# Side-chain changes in a minibinder against the response regulator of RpoS

The target was the response regulator of RpoS.

Target sequence: MKKLVILVDDDPVFRYISSKMIEKVRPDFKIISFSQGKVALDFLRENYADEHLYYILLDINMPIMDGWKFLEAIEKIDFIKTEKVSIHIVSSSVDDSDIEKSKKYDLVQGFLHKPLSADRIKSIII

Starting binder sequence: PTLEEQIREAGKEYLVRLAQFTAAKIRLHAAGGKDPGLIRDVERAERKYRKIIAKFAALLIKEAQ

Modelled complex:
């Protein structure tokens, strides 16, 4: 069983820093990052495997396909299983309505403010 | 300092500035979003955050060369 972290965030600095932090605390996990939600969805449609565990760290404020559109799209994919895929929203948004909106999605396990910490990574990427 | 050291130090500052920017936005939101002093705090924190993003991105370009 492979464990994969998928970073979806349009900020290249955030992707680089988060990848290095995850490598340090979870060196046995594979990390794949995308700057666009659509590209991340296409990757999952083409490469999803039931024997893998997927930990998606999802930014909300992205151009073209924001995190909400990503969530709407991924929840419609029949083969995506809640026991195999967990999503944590990782956002600079501080709006309480965003936190409440996130609770409507079965795949979303949490809402985190940026920046990520090593301790938080250890707690959510098991 | 080596390029690797510069990237590591820029990464540390990036995390500090991002945390400060997030905290400033939280304080402004909690106060109703209209306090002029808190708006200025968010603007200052955002400028520092964007400055370190630009610096860090430039270092990443150098590393790729």
């Amino acid at each position: 069983m492979k464990k994969l972290v998928i970073l979806v965030d349009d900020d290249p600095v955030f992707r680089y820093i988060s990848s290095k932090m995850i490598e340090k605390v979870r060196p046995d996990f594979k990390i794949i990052s995308f700057s666009q939600g659509k590209v991340a969805l296409d990757f999952l449609r083409e490469n999803y495997a039931d024997e893998h565990l997927y930990y998606i760290l999802l930014d909300i404020n992205m151009p073209i396909m924001d995190g909400w559109k990503f969530l709407e799209a991924i929840e419609k994919i029949d083969f995506i299983k809640t026991e195999k895929v967990s999503i944590h929203i990782v956002s600079s948004s501080v709006d309480d309505s965003d936190i409440e909106k996130s609770k409507k999605y079965d795949l979303v396990q949490g809402f985190l403010h940026k920046p990520l910490s090593a301790d938080r990574i250890k707690s959510i990427i098991i | 300092p080596t390029l690797e050291e510069q990237i590591r130090e820029a990464g540390k500052e990036y995390l500090v500035r991002l945390a400060q920017f997030t905290a400033a936005k939280i304080r402004l939101h909690a106060a109703g979003g209209k306090d002029p002093g808190l708006i200025r705090d968010v603007e200052r924190a955002e400028r520092k955050y964007r400055k370190i993003i630009a610096k860090f991105a430039a270092l990443l370009i150098k590393e790729a060369q």

All structures were computer models, and every effect on binding was predicted from them rather than measured.

## Round 1: Lys25 to Tyr, Ile26 to Glu

Lys25 to Tyr and Ile26 to Glu, placed in the starting binder's first helix, shifted predicted binding unfavorably. Lys25 had hydrogen-bonded to the side chain and backbone of target Ser92, and both original residues had rested against target Val94. The variant could not be placed reliably, and neither change could be blamed alone.

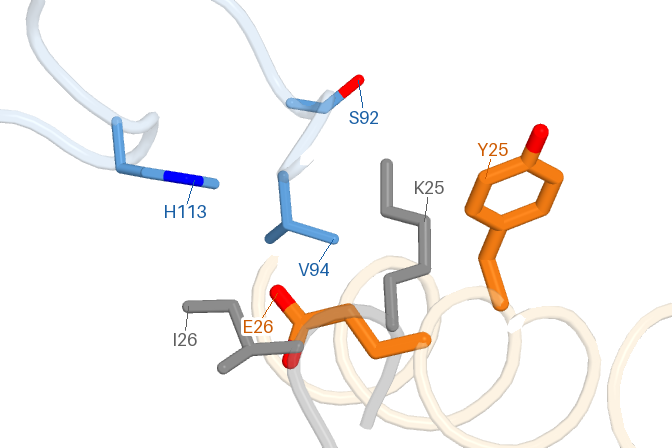
Lys25 to Tyr and Ile26 to Glu, with old side chains gray, new ones orange, and target Ser92, Val94 and His113 blue. Only one of the repeated predictions is pictured each time, with dashes for its possible hydrogen bonds; the text follows the consensus of the predictions, so the two can differ.

## Round 2: Lys25 to Glu, Glu63 to His

With Lys25 to Glu and Glu63 to His engineered in, the binder was predicted to be a looser partner. No dependable pose emerged. Glu63, in the second helix, had only grazed target Tyr16, so losing the lysine's hydrogen bonds to target Ser92 seemed the likelier cause, although this was not isolated.

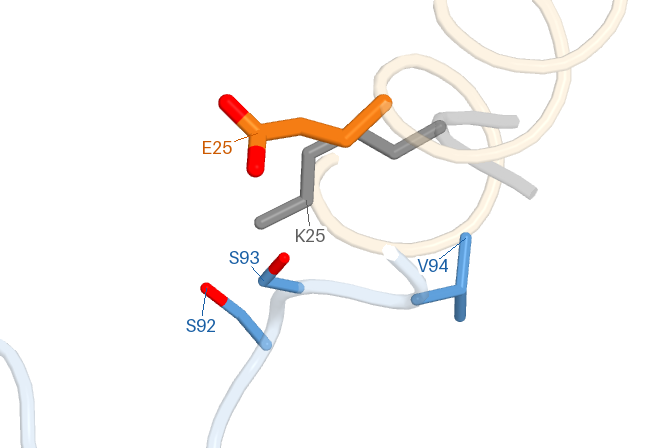
Lys25 to Glu beside target Ser92, Ser93 and Val94.

## Round 3: Glu63 to Met

Glu63 to Met had a roughly neutral influence on computed binding. It replaced a charge near target Tyr16 with a flexible, nonpolar chain, but the model was too uncertain to show new contacts. The starting design remained the parent.

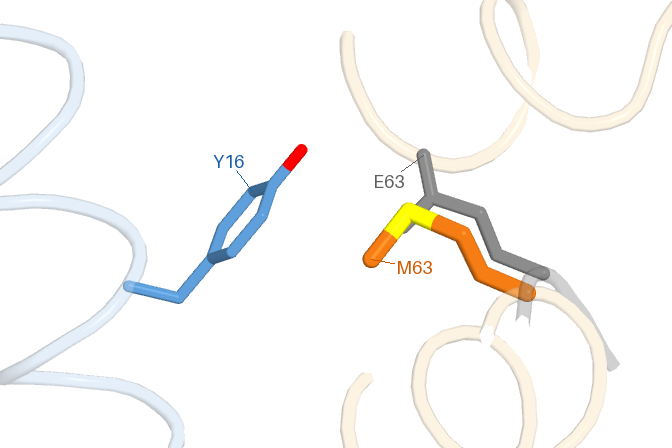
Glu63 to Met near target Tyr16.

## Round 4: Ala19 to Met, Ile26 to Trp

Ala19 to Met and Ile26 to Trp, when placed in the parent, lowered predicted binding. Ala19 had sat against target Pro115, and Ile26 against target Val94. Either larger side chain might have crowded the first helix away, but there was no trustworthy pose to check.

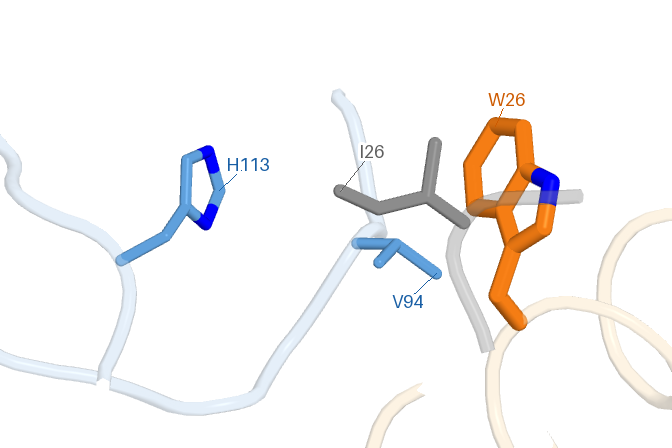
Ile26 to Trp beside target Val94 and His113.

## Round 5: Ile26 to Tyr

Ile26 to Tyr alone gave the target a looser predicted partner. The binder's placement was uncertain, but the result suggested that the surface at target Val94 suited a compact aliphatic side chain better than a broad ring.

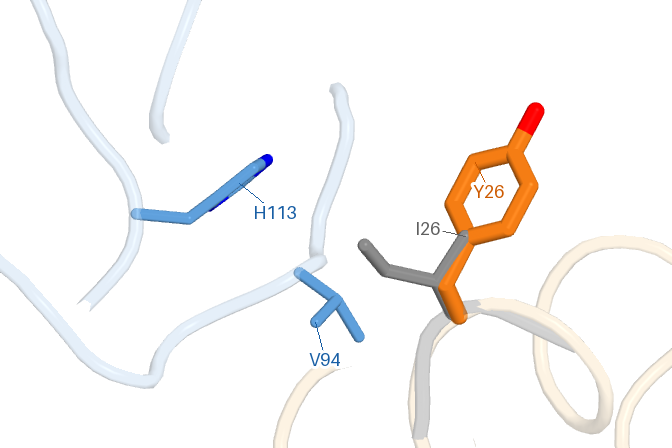
Ile26 to Tyr, laid onto the parent's pose, with target Val94 and His113.

## Round 6: Leu18 to Pro

Leu18 to Pro, within the first helix, disfavored modelled binding. Leucine had lain against target Lys114 and Pro115, and the variant had no reliable pose. Proline lacks the backbone amide hydrogen that a helix needs, so it probably distorted the helix as well as reducing packing.

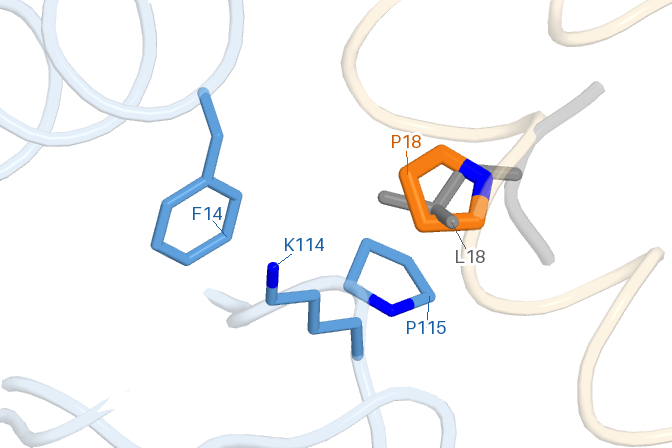
Leu18 to Pro, laid onto the parent's pose, with target Phe14, Lys114 and Pro115.

## Round 7: Ile53 to Val, Glu63 to Met

Ile53 to Val and Glu63 to Met, placed in the parent's second helix, shifted predicted binding favorably. Ile53 had brushed target Asp11 and Val13, whereas valine brushed only Val13. Met63 settled against target Tyr16, and binder Leu60 gained contact with target Val13.

Since Met63 alone had been neutral, the gain appeared to need Val53, alone or in combination, although valine's own slight contact did not explain it. Both changes were carried forward.

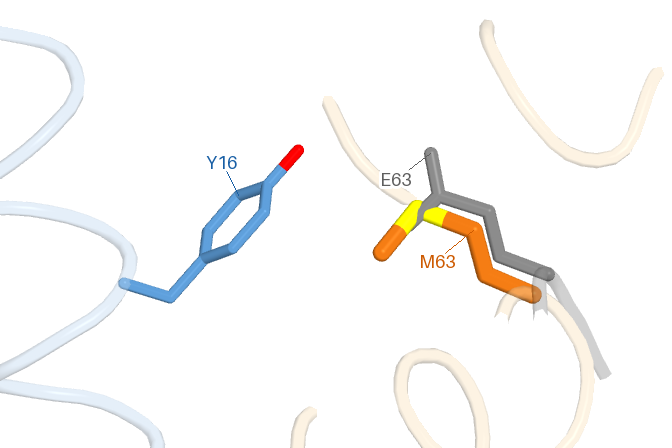
Glu63 to Met with target Tyr16.

## Round 8: Gly11 to Asn

With Gly11 to Asn built into its first helix, the binder was predicted to be a far looser partner. Glycine had been just within reach of target Ile17, and the variant could not be positioned with confidence. The helix may have passed too close to the target there to admit asparagine's side chain.

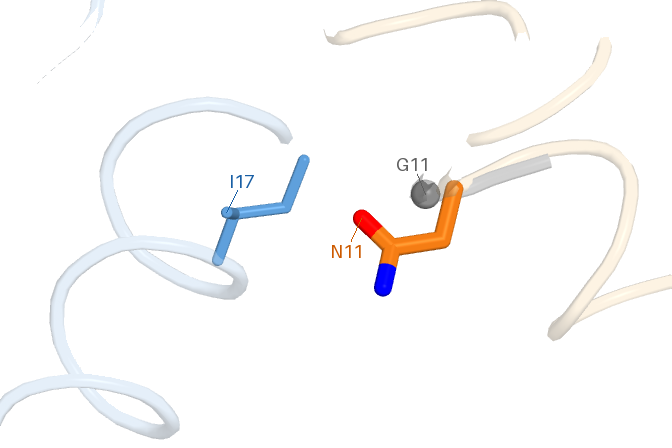
Gly11 to Asn near target Ile17.

## Round 9: Val53 to His

Val53 to His strongly favored predicted binding. Where valine had only skimmed target Val13, histidine packed against target Asp11 and Val13 and hydrogen-bonded to Asp11. Its ring plausibly suited this mixed surface by offering both a flat face and a donor for the carboxylate. Elsewhere, binder His29 gained a hydrogen bond to target Asp96. This variant became the parent.

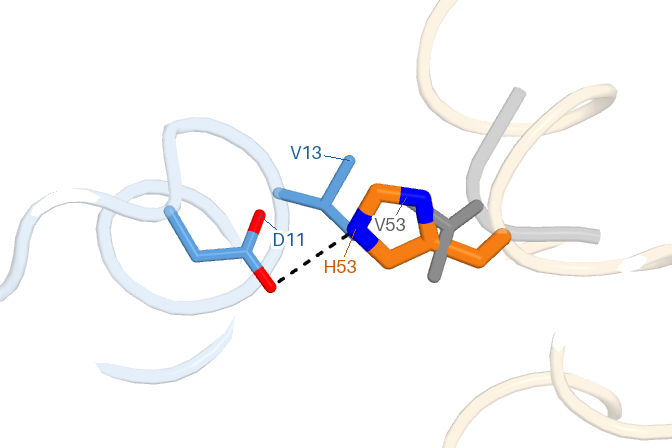
Val53 to His beside target Asp11 and Val13.

## Round 10: Leu60 to Val

Leu60 to Val, placed in the parent's second helix, shifted computed binding unfavorably. Leucine had spanned target Val13 and Tyr16, while valine kept only Tyr16 and was apparently too short to reach both. A new contact between binder Ile26 and target His113 did not make up the difference.

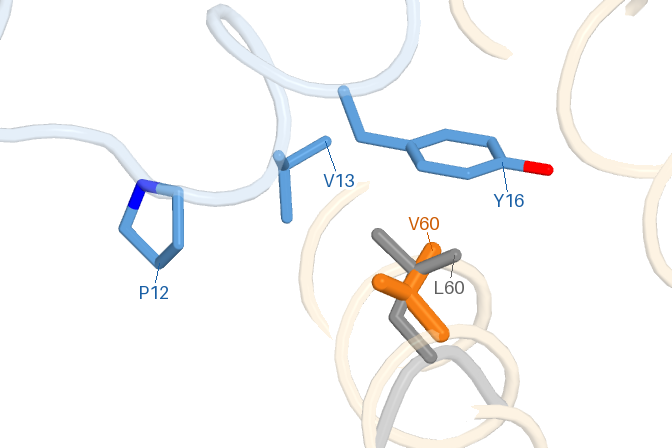
Leu60 to Val with target Pro12, Val13 and Tyr16.

## Round 11: Lys25 to Arg

Lys25 to Arg left the binder an essentially unchanged partner in the predictions. Arginine kept the hydrogen bond to the backbone of target Ser92 and the contact with target Val94. It also leaned on Ser92, and binder Ile26 reached target His113. Either long, positively charged donor seemed to serve, and the parent kept lysine.

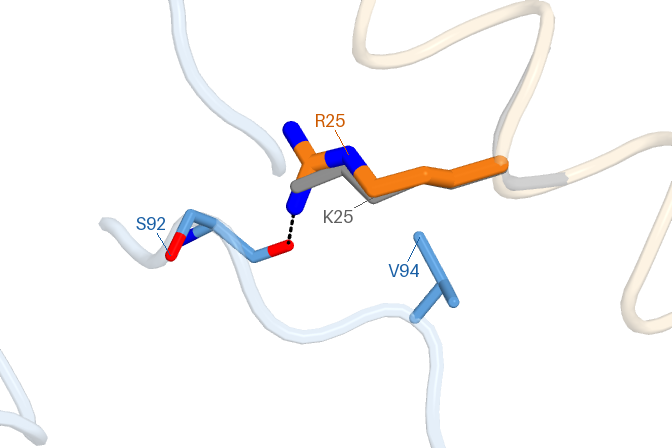
Lys25 to Arg beside target Ser92 and Val94.

## Round 12: Phe56 to Ile

Phe56 to Ile, within the second helix, favored predicted binding. Phenylalanine had touched target Val13, Tyr16 and Ile17, and isoleucine retained only Val13. On the binder's first helix, however, Leu15 gained target Pro115 and Ile26 gained target His113. Removing the bulky ring may have let the whole binder seat better. The change was carried forward.

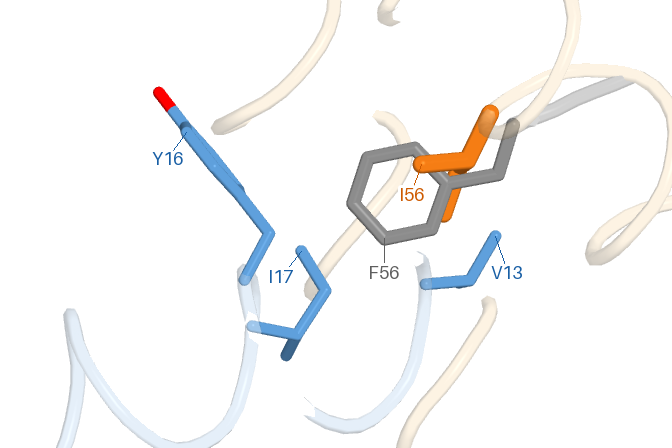
Phe56 to Ile with target Val13, Tyr16 and Ile17.

## Round 13: Leu15 to Gln, Leu18 to Tyr

Leu15 to Gln and Leu18 to Tyr, placed in the parent, left predicted binding about where it was. Gln15 kept target Met21 and gave up target Ile17 and Pro115, but hydrogen-bonded to the backbone of target Leu116. Tyr18 held target Lys114 and Pro115 while losing target Phe14.

Binder Glu4 also formed a salt bridge with target Lys20, and binder Ile26 left target His113. Polar gains seemed to offset lost packing, and neither change was kept.

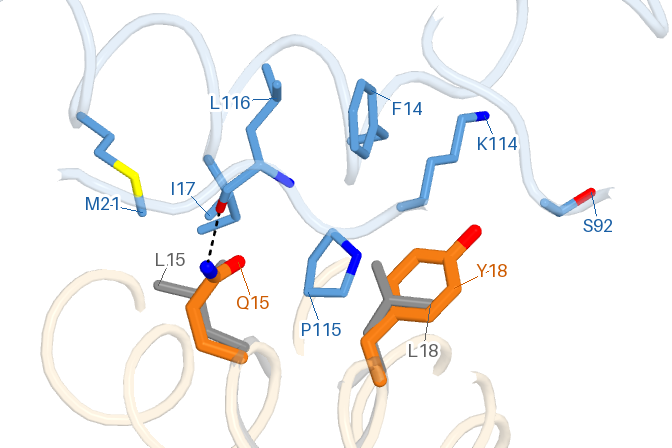
Leu15 to Gln and Leu18 to Tyr among target Phe14, Ile17, Met21, Lys114, Pro115 and Leu116.

## Round 14: Ile26 to Leu, Leu60 to Met

With Ile26 to Leu and Leu60 to Met engineered in, the binder was expected to hold the target about as tightly as before. Leu26 kept target Val94 and His113, while Met60 kept target Val13 and Tyr16 and added Pro12. Binder His29 packed against target Asp96, but binder Leu15 lost target Pro115. Both replacements appeared to preserve their nonpolar roles, and the parent stood.

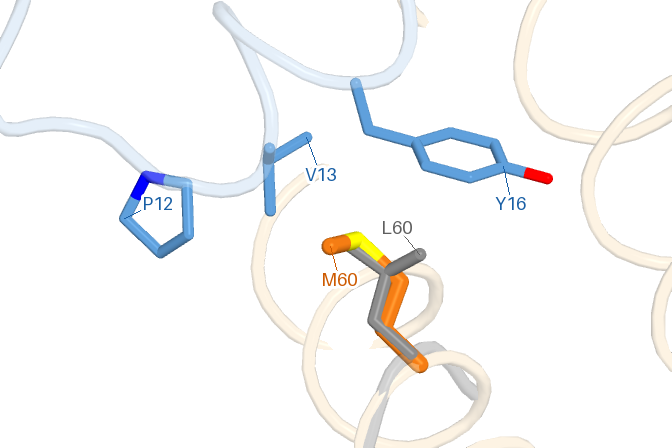
Leu60 to Met beside target Pro12, Val13 and Tyr16.

## Round 15: Leu18 to Phe

Leu18 to Phe had little influence on modelled binding. The ring met target Phe14, Lys114 and Pro115, just as leucine had, suggesting that extra bulk was tolerated but unrewarded. The salt bridge from binder Glu4 to target Lys20 reappeared without evident benefit, and leucine stayed.

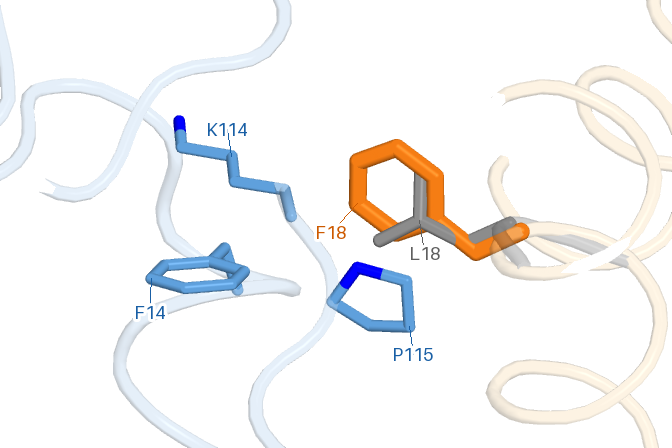
Leu18 to Phe with target Phe14, Lys114 and Pro115.

## Round 16: Leu60 to Ile

Leu60 to Ile, when placed in the parent, left computed binding much the same. Like leucine, isoleucine reached target Val13 and Tyr16, which pointed to length rather than branching as valine's shortcoming. Binder Glu4 paired with target Lys20, while binder Leu18 lost target Phe14 and binder His29 lost its hydrogen bond to target Asp96. The change was not kept.

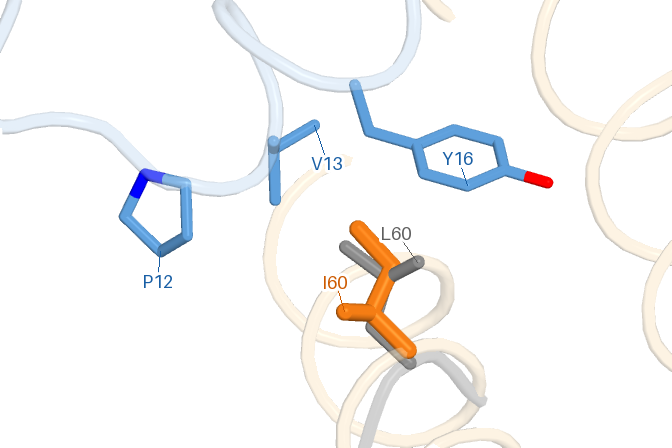
Leu60 to Ile near target Pro12, Val13 and Tyr16.

## Final design: Ile53 to His, Phe56 to Ile, Glu63 to Met

The round 12 variant ranked highest overall, with far better predicted binding than the start and a confidently modelled interface.

Final binder sequence: PTLEEQIREAGKEYLVRLAQFTAAKIRLHAAGGKDPGLIRDVERAERKYRKIHAKIAALLIKMAQ

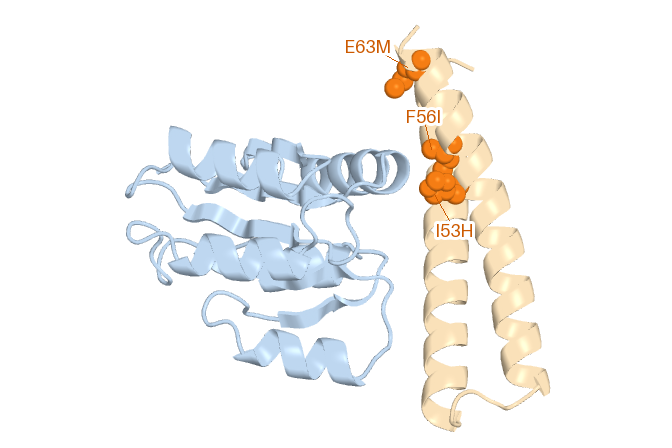
The final complex, with the target pale blue, the binder pale orange, and the changed side chains His53, Ile56 and Met63 as orange spheres.

## What the target wanted from a binder

Along the binder's first helix, the predictions favored largely nonpolar packing. Ile7, Tyr14 and Leu15 covered the target helix from Val13 to Met21, while Leu18 and Ala19 met target Pro115. Position 18 also accepted an aromatic ring, and position 26 suited isoleucine or leucine against target Val94. Three binder residues added hydrogen bonds: Thr22 to the backbone of target Lys114, lysine or arginine at 25 to the backbone of target Ser92, and His29 to target Asp96.

On the second helix, they favored histidine at 53 to bond with target Asp11, and isoleucine over phenylalanine at 56. Position 60 did best with a nonpolar chain long enough to span target Val13 and Tyr16. Methionine at 63 lay against that tyrosine but gave no gain alone.

The predictions disfavored asparagine in place of binder Gly11 most strongly, and also proline at 18, tyrosine at 26 and valine at 60. Tyrosine or glutamate at 25, glutamate or tryptophan at 26, methionine at 19 and histidine at 63 appeared only in unfavorable pairs, so the case against each was less certain.